The target is a type II toxin-antitoxin system VapC family toxin from Cyanophyceae, possibly a single domain of it.

Target sequence (residues cited without a prefix): MNGSVYIETSIFGHLTARPTDNLIVAANIKITQDWWNEHSSSFTLYASEIVEDEAAKGDPIIAAQRLNLLQSLMLLELTEDAFELSQAFLTQSNLPLKASNDALHMALATVYNLDYLLTWNCKHMANAQIHGSSGIVMQIINLK

Starting antibody Fv (heavy chain H:, light chain L:, each numbered sequentially): VH: QVQLVQSGGGVVQPGRSLKLSCLASGYDITSDPMNWVKQRPGRGLEWIGRIRPRTGSTHYNQDFKDRFTISRDKSKNTLYLQMNSLRPEDTAVYYCARRRANALDDWGQGTLVTVSS VL: DIQMTQSPSTLSASVGDRVTITCKASENIDDDLSWYQQKPGKAPKLLIYGDNYLQTGVPSRFSGSGSGTDFTLTISSLQPDDFATYYCGQDNYRYGTFGQGTKVEVK

Backbone model:
Amino acid sequence: MNGSVYIETSIFGHLTARPTDNLIVAANIKITQDWWNEHSSSFTLYASEIVEDEAAKGDPIIAAQRLNLLQSLMLLELTEDAFELSQAFLTQSNLPLKASNDALHMALATVYNLDYLLTWNCKHMANAQIHGSSGIVMQIINLK
Amino acid sequence: QVQLVQSGGGVVQPGRSLKLSCLASGYDITSDPMNWVKQRPGRGLEWIGRIRPRTGSTHYNQDFKDRFTISRDKSKNTLYLQMNSLRPEDTAVYYCARRRANALDDWGQGTLVTVSS
Amino acid sequence: DIQMTQSPSTLSASVGDRVTITCKASENIDDDLSWYQQKPGKAPKLLIYGDNYLQTGVPSRFSGSGSGTDFTLTISSLQPDDFATYYCGQDNYRYGTFGQGTKVEVK
């Protein structure tokens, strides 16, 4: 096994996305699908109770597709330590309050000592780890 | 078709314990978060707690954390609320409810608990 | 914890009236607001979830609006079946909270 990966909610969004004529979105969907099909089995994959809640939102039919994919992953429970760390991330990183769930994803991956975080949410999550990122690129964030 | 059928209520003296049951039909209770809600006579709704579907982790309103315990039995497709050290202010109707899309979309019929001498 | 404040507490209205109930959250909850209807002796019934999504089987005269901290339930033309108590609620990953309720009574 090549280590542990926290799969953030946006990944499931791309895995279940409908075909589109927008070439950038189609490429992002393709990149996500290729990683999932070709590389994901080499890792121990985790999601969390927060990912479950986010995946359940919106259109019920589309949400069911995301939740179905999530059934194959181990779910991390939200601990008080993870919540407290997420609050510290919001304060120290000067992230907006609307990024509270983003901070929780990072905190869960950190508290559980996971090796990587996989996300399309590069604006908020990559900003805590990466300088000058475009924010449109799927990233594996090395947490070690 | 989803149904939640509740049982286990009644009249009980202060300091005693009571276990409420909530039987689900039409779906597996481990598929969605399950919740308990309290409503005192003539009063509003008060969330007690929930059990998460896959992890089985529980989260409680601080007011109930020390005395109330949520559990389930997958083989019986039943959710439970164990209420200990009951007080007169625990006199209420207790509802179980399924959480889906961050809302309580299906509710049991309610179980009356009366705590009285 | 996030507190939910409804107003008014009681509202007298006639059949055909436009009824508006407001709900204010003590902090931003985005669109994660739900509305419930409860009649005497009955369990609450979900009307609206995610601020403005109508639950299956709920009449189209019910609508939700708002975002962030300020939310509104509207009944465009009150019907006899709509005299009831209404609750708003939020439910994040840690806990749920409800507003104190708004009783809609016949005038």

All structures and binding outcomes here are predictions from a modeled interface, not measurements.

Step 1 is L:Y49D, at a framework tyrosine that only grazes P60. Predicted binding is improved, and this becomes the parent sequence. The aspartate makes no steady contact, but the pose shifts. L:D30 now lies against K98 and hydrogen-bonds to S100, including its backbone. The L:D32–K57 and L:R94–E80 salt bridges are lost, as is the contact of L:Y93 with L78. The benefit probably comes indirectly, through the new seating of the antibody.

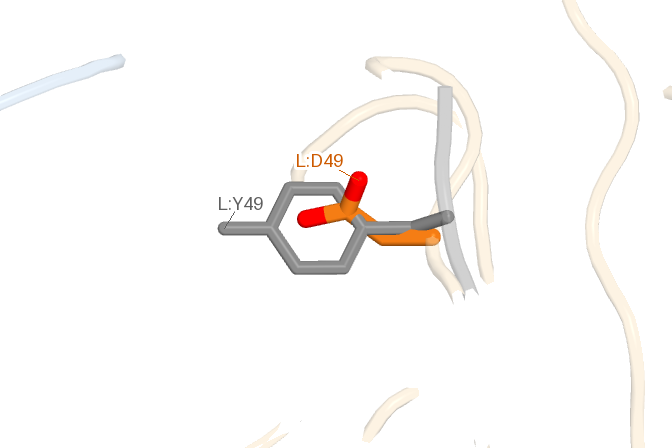
L:Y49D with the old binder laid onto the new pose and no target residue near enough to draw; close-ups show the old side chain in gray, the new in orange and target residues in blue. Dashes in these pictures mark polar contacts in a single prediction; the text goes by what most predictions agree on, which may be fewer bonds.

Step 2, H:R52F, replaces a CDR-H2 arginine that forms salt bridges with E52 and D53, rests on E49 and hydrogen-bonds to its backbone. The result is a large predicted loss. Phenylalanine keeps only the packing against E49, and new contacts elsewhere, H:R54 with E52 and L:Y93 with D53, do not compensate. A nonpolar ring is likely a poor partner for this acidic helix, since it offers neither charge nor a hydrogen-bond donor.

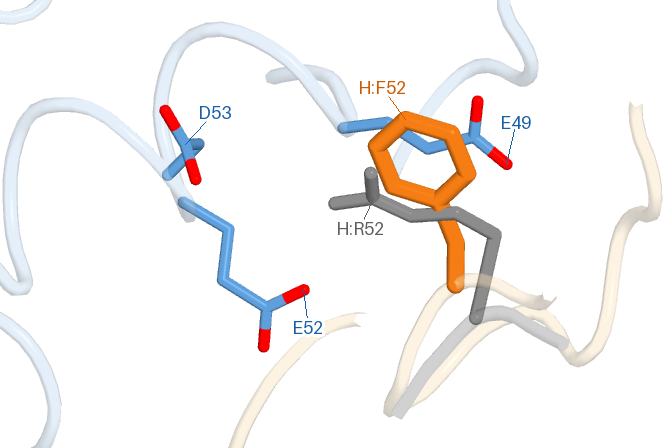
H:R52F, shown with target residues E49, E52 and D53.

Step 3 makes H:R54D in the same loop. This arginine hydrogen-bonds to the backbone of L70 and L73 and lies along Q71 and L75. Predicted binding is sharply reduced, and the model cannot place the complex with confidence, so there are no new contacts to read. Aspartate is short and cannot donate hydrogen bonds to backbone carbonyls, which plausibly removes an anchor. It also brings negative charge toward an acidic surface.

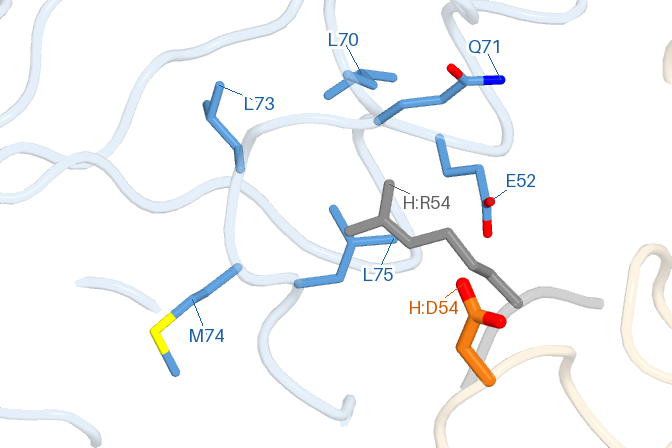
H:R54D, shown with target residues E52, L70, Q71, L73, M74 and L75.

Step 4 combines L:D31E and L:R94V. In CDR-L1, L:D31 forms a salt bridge with K98. In CDR-L3, L:R94 hydrogen-bonds to the L78 backbone and packs against T79, E80 and F83. The predicted effect is negative. L:E31 hardly reaches K98, and L:V94 touches only L78 and F83. Elsewhere, H:R52 switches its salt bridge from E52 to E49, while L:D51 loses K57 and L:D30 loses the S100 backbone. Both mutations give up a polar interaction, so either could be responsible.

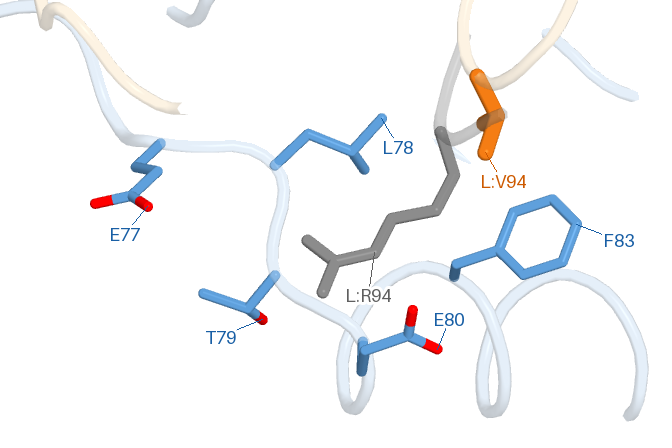
L:R94V, shown with target residues E77, L78, T79, E80 and F83.

Step 5 tests H:T55H, where the CDR-H2 threonine hydrogen-bonds to E49 and touches L75. The mutation is predicted to destabilize the complex. Histidine leans on E49 without the hydrogen bond and leaves L75. The L:R94–E80 salt bridge returns and H:R52 again trades E52 for E49, while L:D30 slips off K98. A small hydroxyl side chain seems to meet E49 at a better geometry than the bulkier ring.

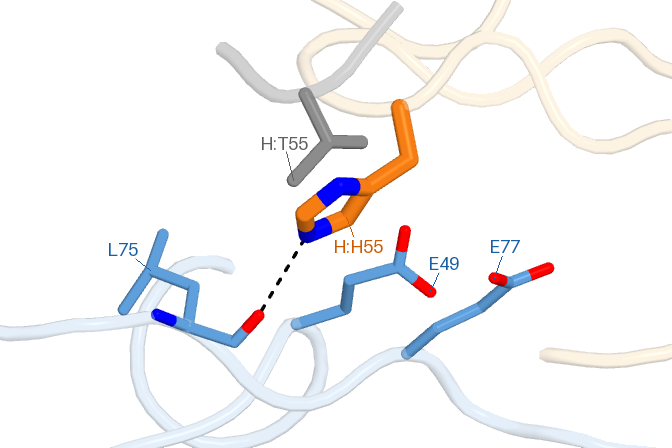
H:T55H, shown with target residues E49, L75 and E77.

Step 6 is L:Y93E. This CDR-L3 tyrosine sits among I50, D53, N101 and L104 and hydrogen-bonds to N101. The variant is far inferior by the score and has no reliable predicted pose. Glutamate would put a negative charge beside D53 and two hydrophobic side chains, so repulsion and the loss of ring packing are both likely costs.

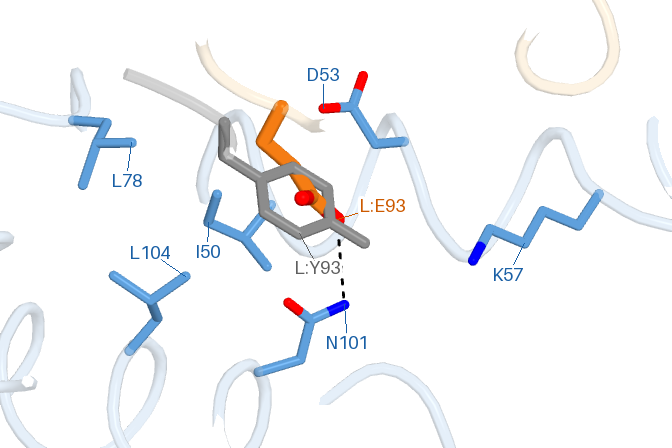
L:Y93E, shown with target residues I50, D53, K57, L78, N101 and L104.

Step 7 pairs L:E27D with L:D30Y in CDR-L1. L:E27 just brushes Q87, whereas L:D30 contacts L97 and K98 and hydrogen-bonds to S100. Predicted binding is essentially unchanged, and the parent sequence stays. L:D27 has no steady partner, L:Y30 packs against L97 and S100 without the hydrogen bonds, and the L:D31–K98 salt bridge disappears. Ring packing may offset the lost polar contacts, or this edge of the interface may contribute little.

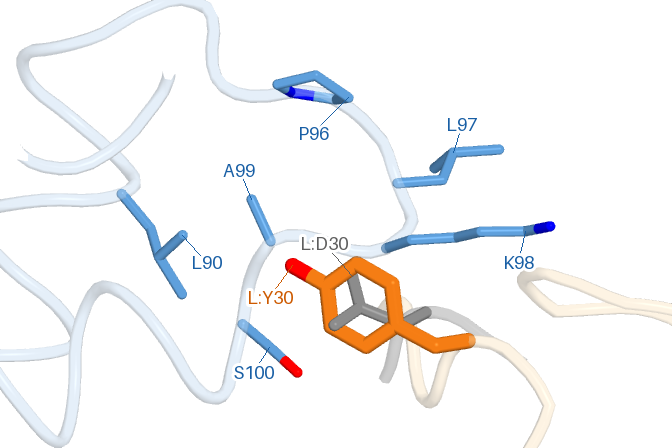
L:D30Y, shown with target residues L90, P96, L97, K98, A99 and S100.

Step 8 tries L:R94F alone, replacing the arginine that binds the L78 backbone and lies across T79, E80 and F83. Predicted binding is reduced. The ring packs against L78, E80 and F83 but makes no hydrogen bond and misses T79. H:T55 and H:H59 gain contacts with E77 and L78, respectively, while L:D30 loses the S100 backbone and L:D31 loses K98. Together with the valine variant, this suggests that hydrophobic packing alone is not enough here.

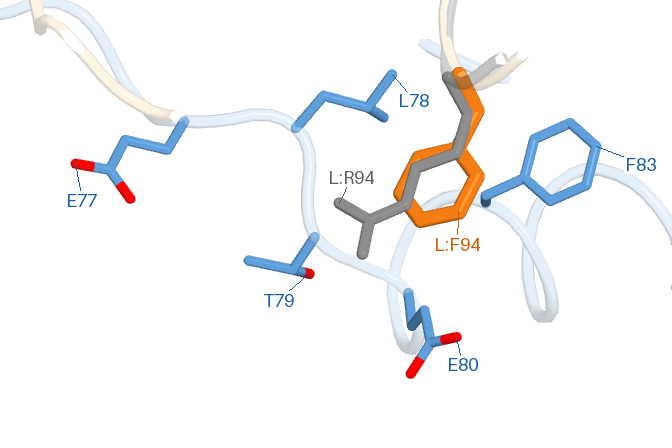
L:R94F, shown with target residues E77, L78, T79, E80 and F83.

Step 9, L:Y93H, changes the tyrosine that packs among I50, D53, N101 and L104 and hydrogen-bonds to N101. This gives a predicted gain and is carried forward. Histidine still packs against I50, D53 and L104, keeps the bond to N101 and adds one to D53. It probably suits the site by retaining a flat ring while offering D53 a donor, which glutamate could not do.

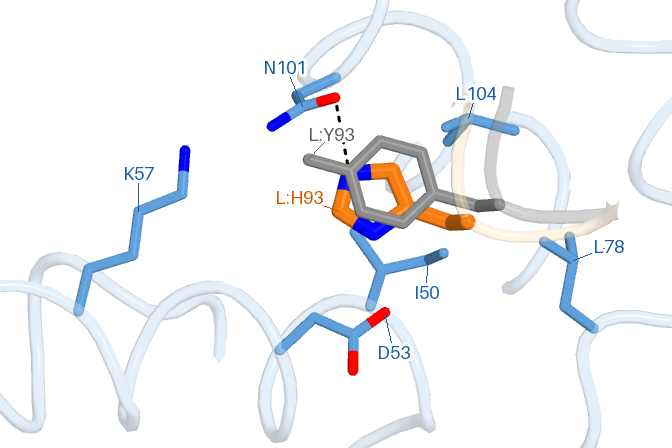
L:Y93H, shown with target residues I50, D53, K57, L78, N101 and L104.

Step 10 combines H:N102L and L:R94Y. The CDR-H3 asparagine makes only slight contact with K57, and the arginine spans L78, T79, E80 and F83 with its bond to the L78 backbone. The pair is predicted to stabilize the complex, and both mutations enter the parent sequence. H:L102 packs against D53, and neighboring H:A101 meets K57. L:Y94 covers the same residues as arginine and hydrogen-bonds to the E80 backbone. H:R52 gains a salt bridge with E49 but loses E52 and the E49 backbone, and the L:D51–K57 salt bridge is lost. Tyrosine may supply the polar link that phenylalanine lacked, although this step cannot divide the credit between the mutations.

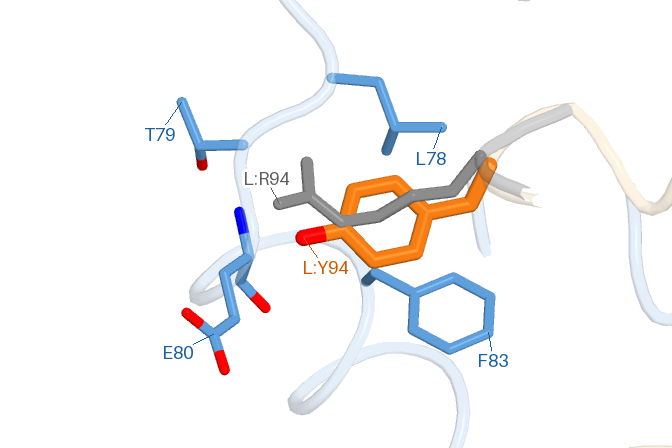
L:R94Y, shown with target residues L78, T79, E80 and F83.

Step 11 is L:D51A, at a CDR-L2 aspartate that is now only marginally in touch with K57. The predicted effect is neutral, and the mutation is not kept. Alanine makes no steady contact, and H:T55 picks up packing against E49. The aspartate apparently adds little in this parent sequence, perhaps because L:D32 already pairs with K57.

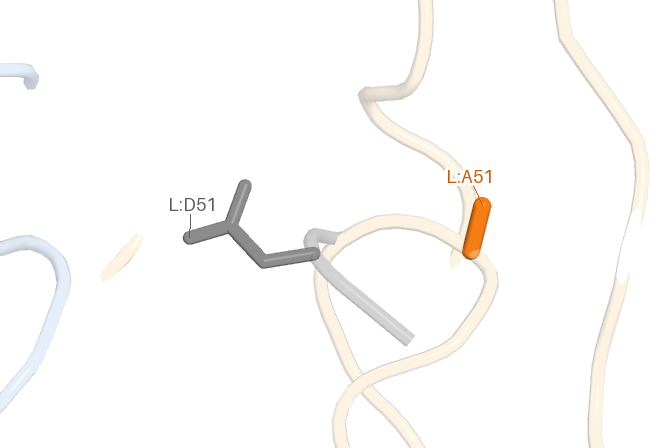
L:D51A with the old binder laid onto the new pose and no target residue near enough to draw.

Step 12, L:D32E, lengthens the CDR-L1 side chain that forms that salt bridge with K57. Predicted binding is about the same, so aspartate stays. Glutamate preserves the bridge and adds a hydrogen bond to N101, and H:T55 again packs against E49. Either acid seems adequate, and the contacts do not explain why the added bond brings no gain.

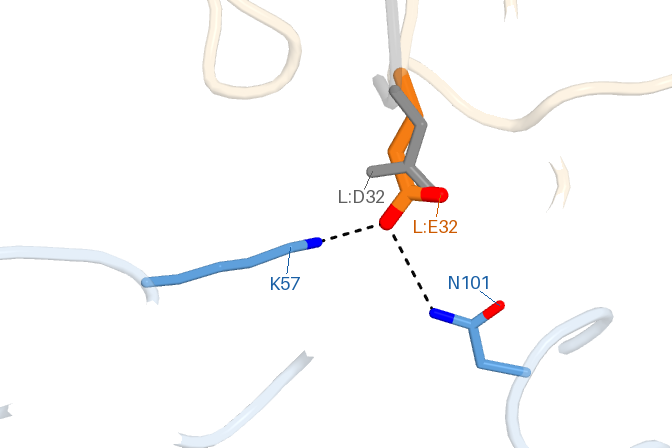
L:D32E, shown with target residues K57 and N101.

Step 13 makes H:R52Y and L:Y94R together. H:R52 rests on E49 and forms salt bridges with E49 and D53, while L:Y94 covers L78, T79, E80 and F83 and binds the E80 backbone. The outcome is a predicted loss. H:Y52 packs against E49 and D53 and hydrogen-bonds to D53, but has no charge to pair with them. L:R94 binds the L78 backbone and packs only against E80 and F83. Lost charge pairing and reduced packing could each contribute.

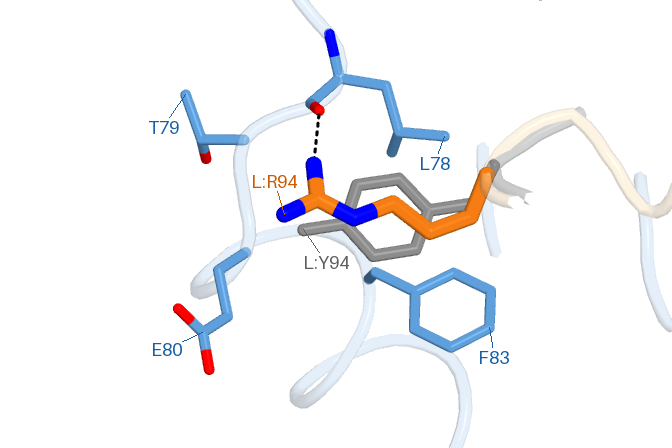
L:Y94R, shown with target residues L78, T79, E80 and F83.

Step 14 applies L:Y94R alone, removing the same tyrosine contacts from L78 through F83. It is inferior to the parent sequence by the score. Arginine again hydrogen-bonds to the L78 backbone and touches E80 and F83, without packing against L78 or T79. This isolates a predicted benefit of tyrosine, likely from its broader packing combined with a backbone hydrogen bond. It also means that the loss in step 13 cannot be assigned to H:R52Y alone.

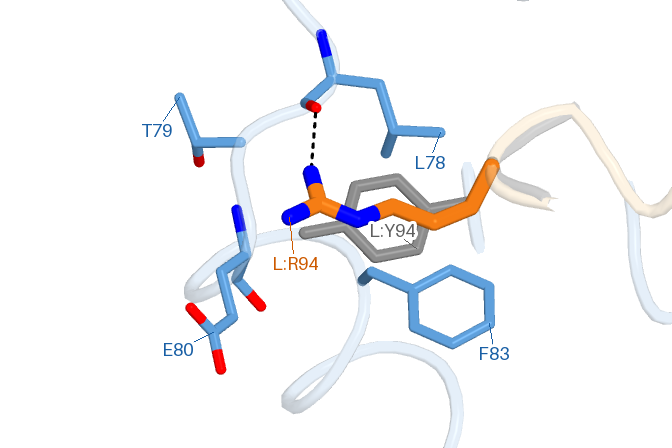
L:Y94R as a single mutation, shown with target residues L78, T79, E80 and F83.

The best design is the one from step 10, carrying L:Y49D, L:Y93H, L:R94Y and H:N102L. Its modeled interface is confident, and its predicted binding is greatly improved over the start.

Final sequence: VH: QVQLVQSGGGVVQPGRSLKLSCLASGYDITSDPMNWVKQRPGRGLEWIGRIRPRTGSTHYNQDFKDRFTISRDKSKNTLYLQMNSLRPEDTAVYYCARRRALALDDWGQGTLVTVSS VL: DIQMTQSPSTLSASVGDRVTITCKASENIDDDLSWYQQKPGKAPKLLIDGDNYLQTGVPSRFSGSGSGTDFTLTISSLQPDDFATYYCGQDNHYYGTFGQGTKVEVK

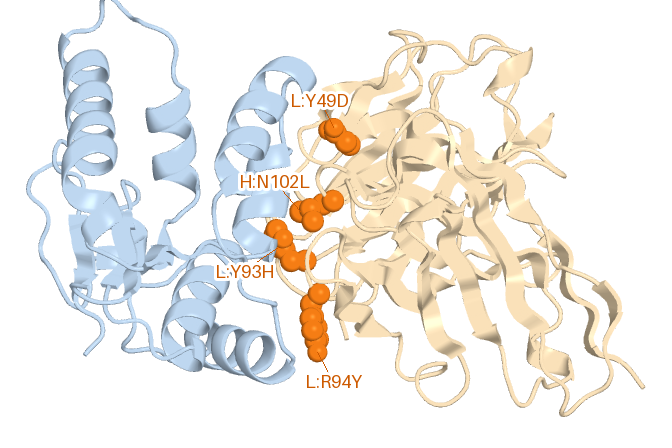
The whole final complex, with the target in pale blue, the binder in pale orange and side chains that differ from the start as orange spheres.

The predictions favor a binder that meets the acidic helix around E49 and D53 with positive charge and hydrogen-bond donors. Arginine is preferred at H:52 and a small hydroxyl side chain at H:55, supported by H:S57 and H:R99, which were not varied. H:R54 appears to anchor the complex through the backbone of L70 and L73.

On the light chain, the predictions favor rings that also hydrogen-bond: histidine at L:93, between I50, D53, N101 and L104, and tyrosine at L:94, across L78, T79, E80 and F83. K57 pairs with either acid at L:32, and L:27, L:30 and L:51 appear more tolerant. Aspartate at L:49 seems to help through the pose, while leucine at H:102 is compatible but was never tested alone. The changes to avoid are acids at H:54 or L:93, purely nonpolar side chains at H:52 or L:94, and a bulky ring such as histidine at H:55.